Designing a minibinder against a YubB ferredoxin-like protein

The target is a YubB ferredoxin-like domain-containing protein, possibly represented here by just one domain.

Target sequence: MTQTESPYPDIEVYIRGISTRAIKEWVEQLSESPVDWSTRGKTLLGTSTLGGHSIPVHVIEEACEGYHCLWWESDKTPWKTDLDCAREVFKALGGTVRCSLGSWSGQPDDAGWMEISSDGERTIQWDNPA

Starting 80-residue binder: QSEREREERRRREFMAEFEELLRQLREAMKIANPEQRVAIENVISFVQRVMANPRVTNTALFLVTMRVRFFILEFDRENQ

A model of the two together, with the target as the first chain:
């Protein structure tokens, strides 16, 4: 076991150019049990089953700049980092996918962002508040 | 006009969300160890600076809310 392989406390990725219906369908394909979705405002809430774990999943429609946010509220997902998930989302759905490149430690620009699209992967700065 | 009204409403919603996150951070402070207290103080200070900055975009506000939620989840798991 290595300490550099600890999973993120949750997984979040941002997706543009792909409908929330397609995102829902992909989540449903991954889940080992049916996902019952409910809606609260612009957020779809569901509970997925991944690797035998019950994992809350959120789809926030048009969270920012036309990107939907797909957020898995658990450290029990099959992905150790947001980037692992982002690559899988892009492979499955296409579009433009963004994710943070590291844990936030109280400083908003600690790690930067990755953007994945048909043009490849590139690091970016995404709307730093400071 | 109607887009400006949506943006202003969205901003007000973020401010309410930040107030709730600050409440959660202050509750976390009550059980934090000294190292965790420093980290929480930094996050509270940062959130307060963001809330006070009239030039912060709604994109930045959203991204900050997700980062603060991430921090709180990490804290909760560390204290399990």
């Amino acid at each position: 076991m290595t300490q550099t392989e600890s999973p993120y406390p949750d997984i979040e990725v941002y997706i543009r150019g792909i409908s929330t219906r397609a995102i829902k369908e992909w989540v449903e394909q991954l889940s080992e049990s049916p996902v019952d979705w409910s809606t609260r405002g612009k957020t779809l809430l569901g509970t997925s089953t991944l690797g035998g774990h019950s994992i809350p999943v959120h789809v926030i429609e048009e969270a920012c700049e036309g990107y939907h946010c797909l957020w898995w509220e658990s450290d029990k997902t099959p992905w150790k980092t947001d980037l692992d998930c982002a690559r899988e989302v892009f492979k499955a759905l296409g579009g433009t996918v963004r994710c943070s490149l590291g844990s936030w430690s109280g400083q908003p620009d600690d790690a930067g962002w990755m953007e994945i699209s048909s043009d490849g992967e590139r690091t970016i700065q995404w709307d730093n508040p400071a | 006009q109607s887009e400006r009204e949506r943006e202003e409403r969205r901003r007000r919603e973020f401010m309410a969300e930040f107030e709730e996150l600050l409440r959660q951070l202050r509750e976390a402070m009550k059980i934090a160890n000294p190292e965790q207290r420093v980290a929480i103080e930094n996050v509270i200070s940062f959130v307060q600076r963001v809330m006070a900055n009239p030039r912060v975009t709604n994109t930045a506000l959203f991204l900050v809310t997700m980062r603060v939620r991430f921090f709180i989840l990490e804290f909760d798991r560390e204290n399990q």

The site spanned several target strands and loops, mixing aromatic residues (Tyr14, Trp71, Trp104, Trp113, Trp126) with prolines (Pro9, Pro129) and acids (Asp10, Glu12, Glu65, Asp127). The starting binder met it mainly with its third helix.

All structures and binding effects described here were computed, and none was tested experimentally. Each variant carried swaps in the binder and was compared with the template, the best design up to that point.

1. Aspartate in place of Thr59, asparagine in place of Ala60 and glutamine in place of Glu74 gave a far better predicted binder, which became the template. All three lay in helix 3. Asp59 hydrogen-bonded to the backbone of target Glu65 and kept threonine's contact with Cys64, but stopped packing against Trp126 and Asp127. Asn60 and Gln74 only grazed the target, whereas their predecessors had packed against Pro129 and Pro9, respectively. Removing Glu74's charge may have suited the acidic surface, but the contacts do not explain the gain, and no swap can be credited alone.

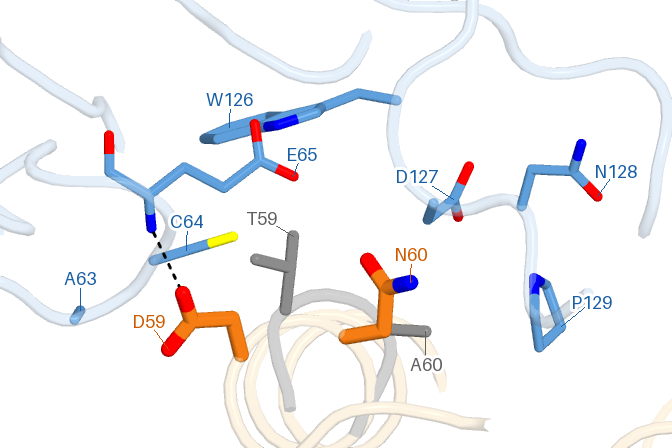
Asp59 and Asn60 near target Cys64, Glu65, Trp126 and Asp127, with old side chains gray, new ones orange and target residues blue. These views use one predicted model apiece and draw its polar contacts as dashes; some don't hold up in repeat predictions, and the text doesn't count them.

2. With tyrosine in place of Phe62, phenylalanine in place of Met66 and lysine in place of Glu78, predicted binding was greatly reduced. No reliable pose emerged. In the template, Phe62 lay against target Tyr14, Ile60, Ala63 and Cys69, Met66 against Glu12 and Trp71, and Glu78 had no steady partner. An added hydroxyl or a rigid ring may have fitted poorly in this central stretch of helix 3.

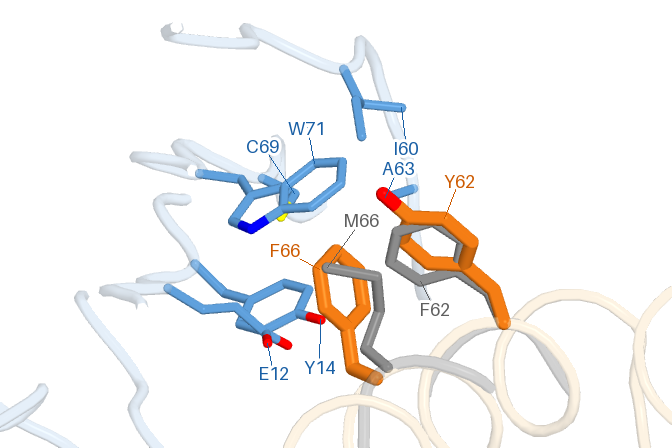
Tyr62 and Phe66 laid onto the template's pose, near target Glu12, Tyr14, Ile60 and Trp71.

3. Threonine in place of Asn53, phenylalanine in place of Met66 and tyrosine in place of Phe71 made a much poorer predicted binder. The complex could not be modeled confidently. Asn53, in a loop, had only brushed target Pro129 and Ala130, while Phe71 had rested on Trp104. The recurrence of Phe66 made it a suspect without isolating it.

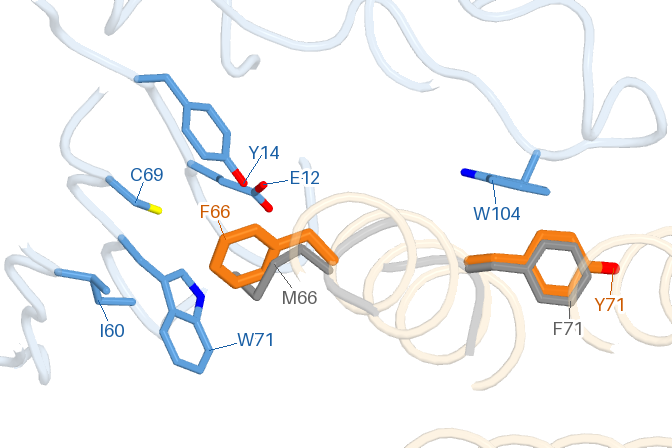
Phe66 and Tyr71 overlaid on the template's pose, near target Glu12, Trp71 and Trp104.

4. For valine in place of Ala39, alanine in place of Val43 and glutamate in place of Arg69, the predicted effect was strongly negative. The binder's placement became uncertain. In helix 2, Ala39 had no steady contact, but Val43 had touched target Trp104; Arg69 had lain against Trp71. Reduced hydrophobic contact or added negative charge could each have contributed.

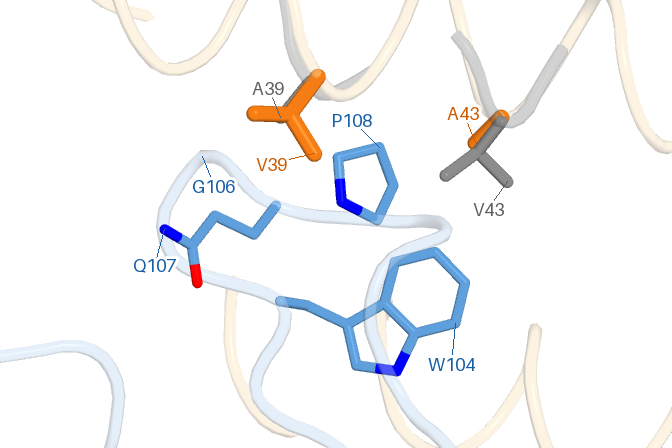
Val39 and Ala43 laid onto the template's pose, near target Trp104 and Pro108.

5. Leucine in place of Arg77, on its own, was predicted to bind far worse. No dependable pose remained. Late in helix 3, arginine had formed a salt bridge with target Asp75, hydrogen-bonded to the Pro7 backbone and packed against Pro9. Leucine can make neither polar interaction, suggesting that these anchored the helix.

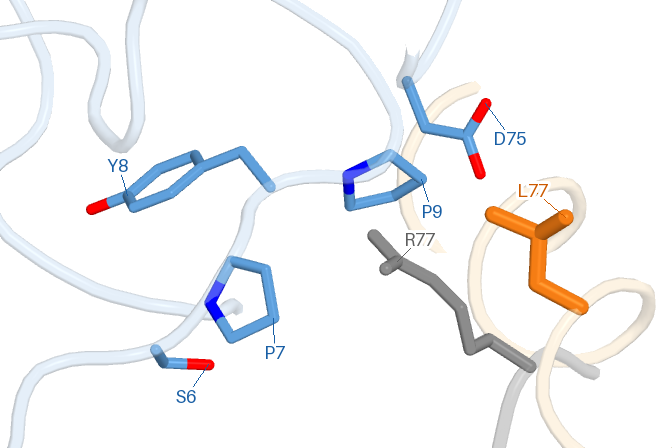
Leu77 near target Pro7, Pro9 and Asp75.

6. Arginine in place of Leu73 left predicted binding essentially unchanged, and the template stayed. Arginine kept leucine's contact with target Pro9 and added salt bridges to Asp10 and Glu73. Meanwhile, binder Leu63 lost contact with target Trp113, and binder Arg69 with Trp71. Those losses, or the cost of stripping water from charged groups, may have offset the new pairs.

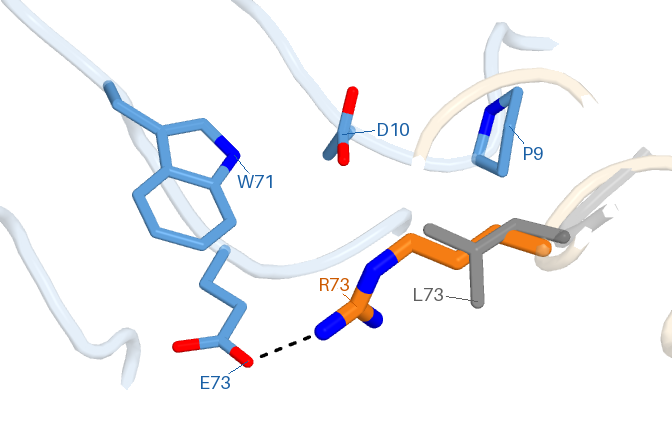
Arg73 near target Pro9, Asp10 and Glu73.

7. With lysine in place of Phe46, arginine in place of Asn53 and threonine in place of Phe70, the variant was a far poorer predicted binder. It adopted a different pose. Lys46 paired with target Asp10 and Glu12, and Arg53 with Glu12, while Thr70 had no steady contact. The new salt bridges apparently could not replace the original arrangement, with Phe46 against target Pro129 and Phe70 against Tyr8 and Pro9.

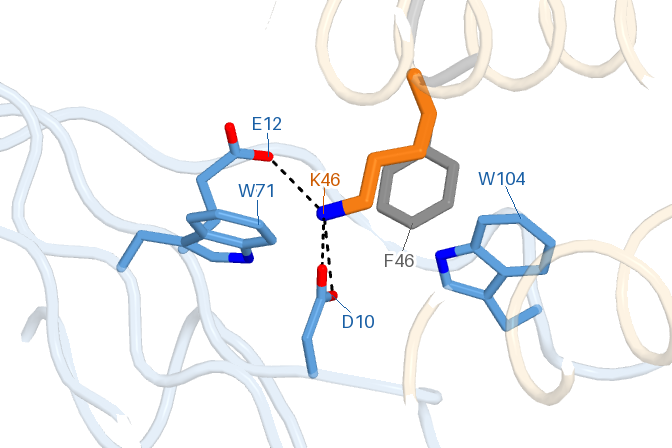
Lys46 near target Asp10, Glu12 and Trp104, with the old binder laid onto the new pose.

8. Aspartate in place of Glu35, tyrosine in place of Phe70 and histidine in place of Phe71 reduced predicted binding. Position 35 remained without a steady partner, and Tyr70 touched target Tyr8 and Pro9 as phenylalanine had. His71 stayed on Trp104 and added a hydrogen bond to its backbone. The contacts offer no clear explanation, though more polar rings may have been costlier to bury.

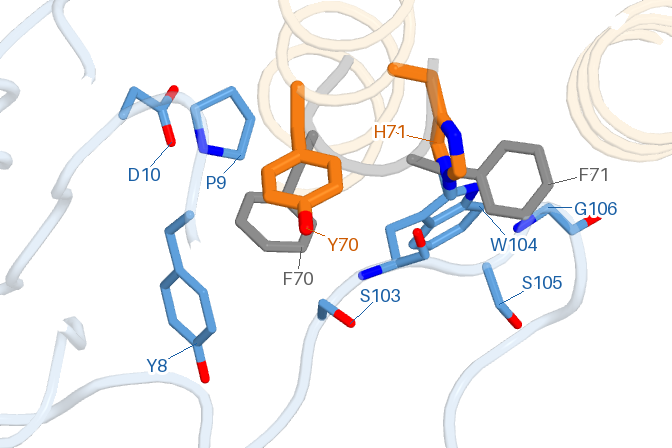
Tyr70 and His71 near target Tyr8, Pro9 and Trp104.

9. The predicted effect of methionine in place of Leu63 was sharply negative. This single swap left no trustworthy pose. Leucine had nestled among target Tyr14, Cys64, Trp113, Trp126 and Asp127. Methionine is also hydrophobic, so this aromatic pocket probably favored leucine's compact, branched shape over a longer, flexible chain.

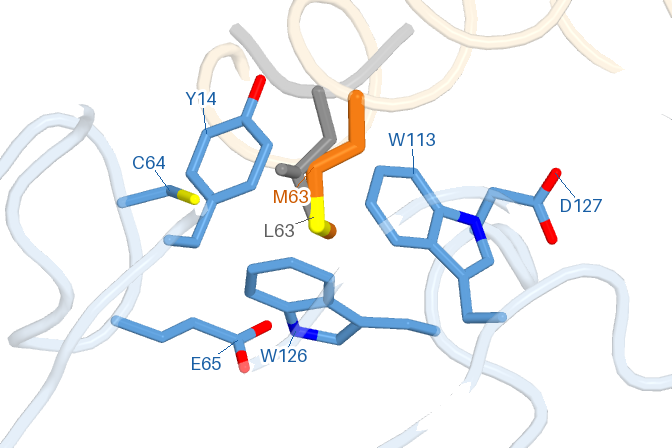
Met63 near target Tyr14, Cys64, Trp113 and Trp126.

10. A variant with leucine in place of Phe62, tyrosine in place of Phe71 and glutamate in place of Leu73 was predicted to bind much worse. The pose changed, and Leu62 met target Arg40 instead of the patch around Tyr14. Tyr71 kept Trp104 and reached Pro7 and Tyr8. Binder Glu73 sat near the target's own Glu73, so repulsion may have compounded the loss of the Phe62 ring.

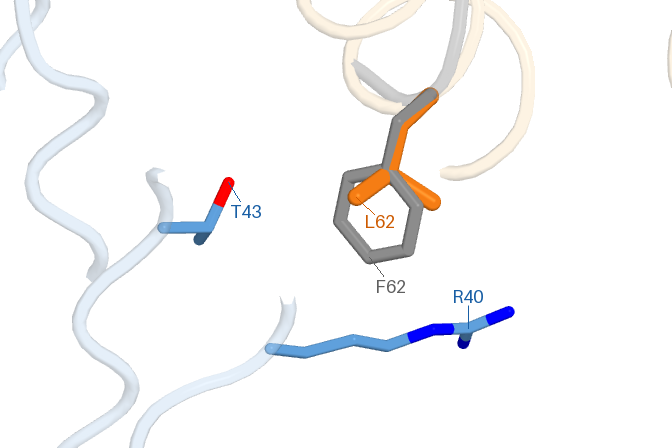
Leu62 near target Arg40 and Thr43, with the old binder laid onto the new pose.

11. Serine in place of Asn53 gave a poorer predicted binder. Asparagine's faint contact with target Pro129 and Ala130 disappeared. So small a change hardly explains the result; asparagine may also have helped shape the binder's loop.

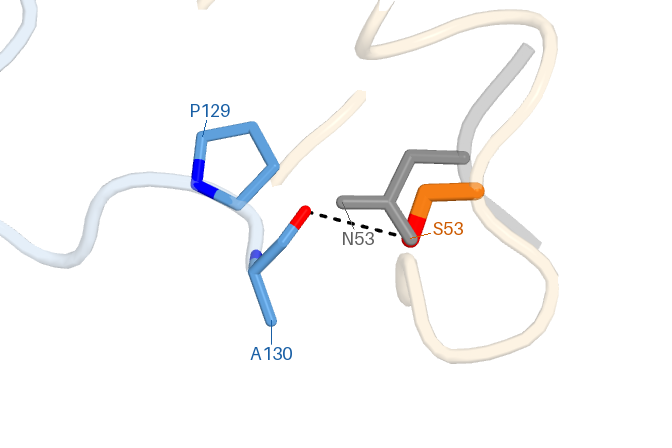
Ser53 near target Pro129 and Ala130.

12. Aspartate in place of Asn60, leucine in place of Phe62 and tyrosine in place of Phe70 greatly reduced predicted binding. Modeling gave no convincing pose. Asn60 had skirted target Glu65 and Asp127, where another acid could be repelled. Leucine again removed the ring that had lain against Tyr14 and Ile60, though responsibility could not be apportioned.

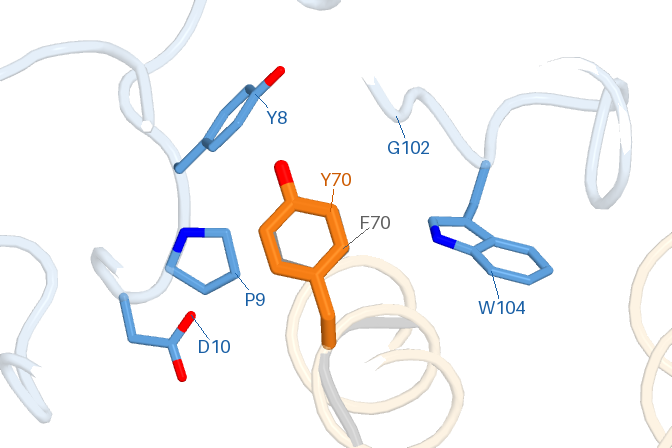
Tyr70 laid onto the template's pose, near target Tyr8, Pro9 and Asp10.

13. With alanine in place of Arg67, tyrosine in place of Phe70 and aspartate in place of Glu78, the predicted effect was heavily negative. The pose was unreliable. Arg67 had packed against target Trp104 and formed a salt bridge with Asp127. Alanine can reproduce neither, making it a plausible but unproven cause.

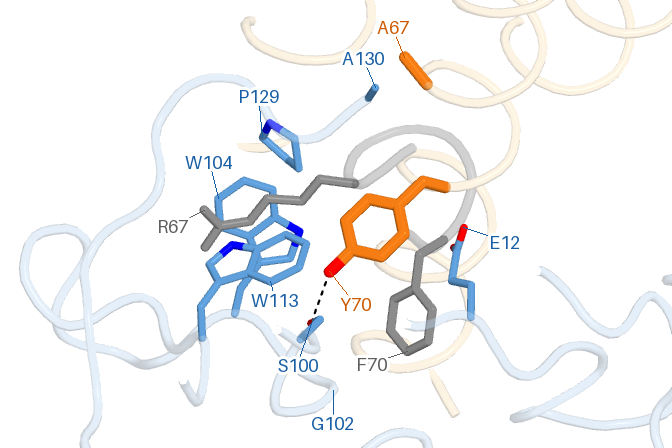
Ala67 and Tyr70 near target Glu12, Ser100 and Trp104.

14. Arginine in place of Phe70 improved predicted binding, and this variant became the template. Arginine preserved the packing against target Tyr8 and Pro9, hydrogen-bonded to the Asp10 backbone and formed salt bridges with Asp10, Glu12 and Asp82. Its long chain apparently stood in for the ring while its charged tip engaged an acidic cluster, something phenylalanine, tyrosine and threonine could not do.

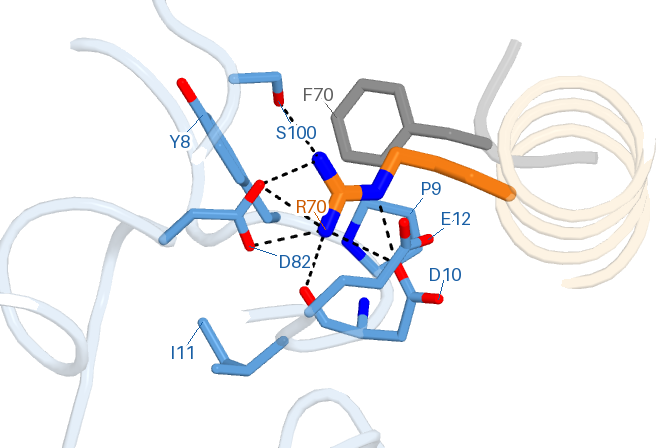
Arg70 near target Tyr8, Pro9, Asp10, Glu12 and Asp82.

15. Predicted binding was about the same with arginine in place of Asn42, so the swap was not kept. Both side chains, on helix 2, merely grazed target Gly106 and Gln107. With no acidic partner, the extra charge presumably had little to offer.

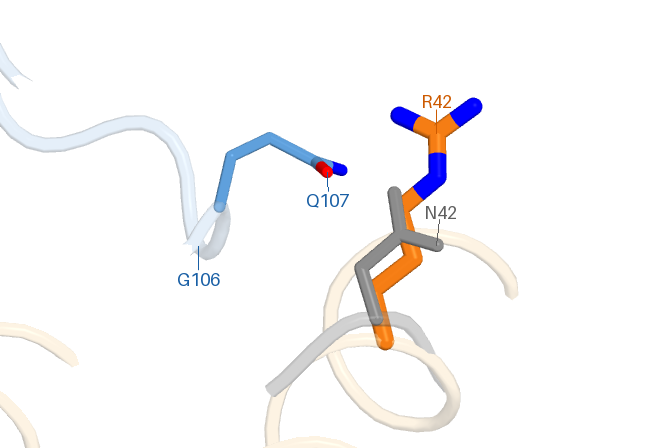
Arg42 near target Gly106 and Gln107.

16. Leucine in place of Asp59, phenylalanine in place of Met66 and methionine in place of Phe71 produced a far poorer predicted binder. Leu59 lost the hydrogen bond to target Glu65. Phe66 left Trp71 for Ser100 and Trp113, while Met71 stayed on Trp104. Binder Phe62, Leu63 and Val64 each lost a contact, suggesting that the swaps together disturbed the seating of helix 3.

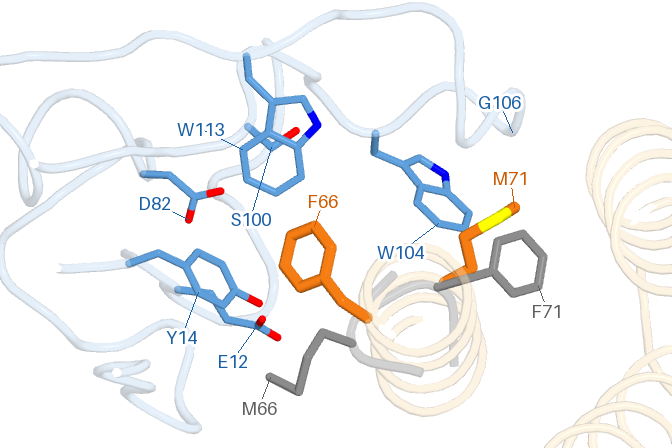
Phe66 and Met71 near target Glu12, Ser100, Trp104 and Trp113.

The best design was variant 14, carrying Asp59, Asn60, Arg70 and Gln74. It had a confidently modeled interface and was predicted to bind far better than the start.

Final sequence: QSEREREERRRREFMAEFEELLRQLREAMKIANPEQRVAIENVISFVQRVMANPRVTNDNLFLVTMRVRRFILQFDRENQ

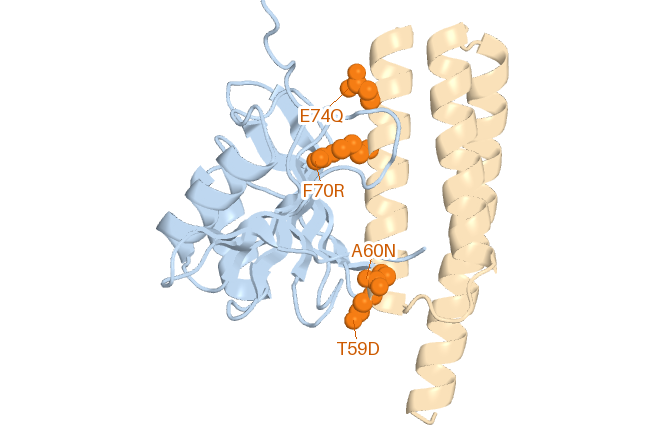
The final complex, with the target pale blue, the binder pale orange and side chains changed from the start as orange spheres.

The predictions favor a third helix with a closely fitted hydrophobic center and well-placed arginines. Single swaps support leucine at binder position 63 in the aromatic pocket, arginine at 70 against target Asp10, Glu12 and Asp82, arginine at 77 against Asp75, and asparagine over serine at 53. Combined swaps suggest, less firmly, keeping binder Phe46, Phe62, Met66 and Phe71 for packing, Asp59 for its backbone hydrogen bond and Arg67 for its salt bridge. The models discourage reshaping the hydrophobic center and probably adding acids at 60, 69 or 73. Positive charge alone was not enough: arginine at 42 or 73 brought no predicted gain.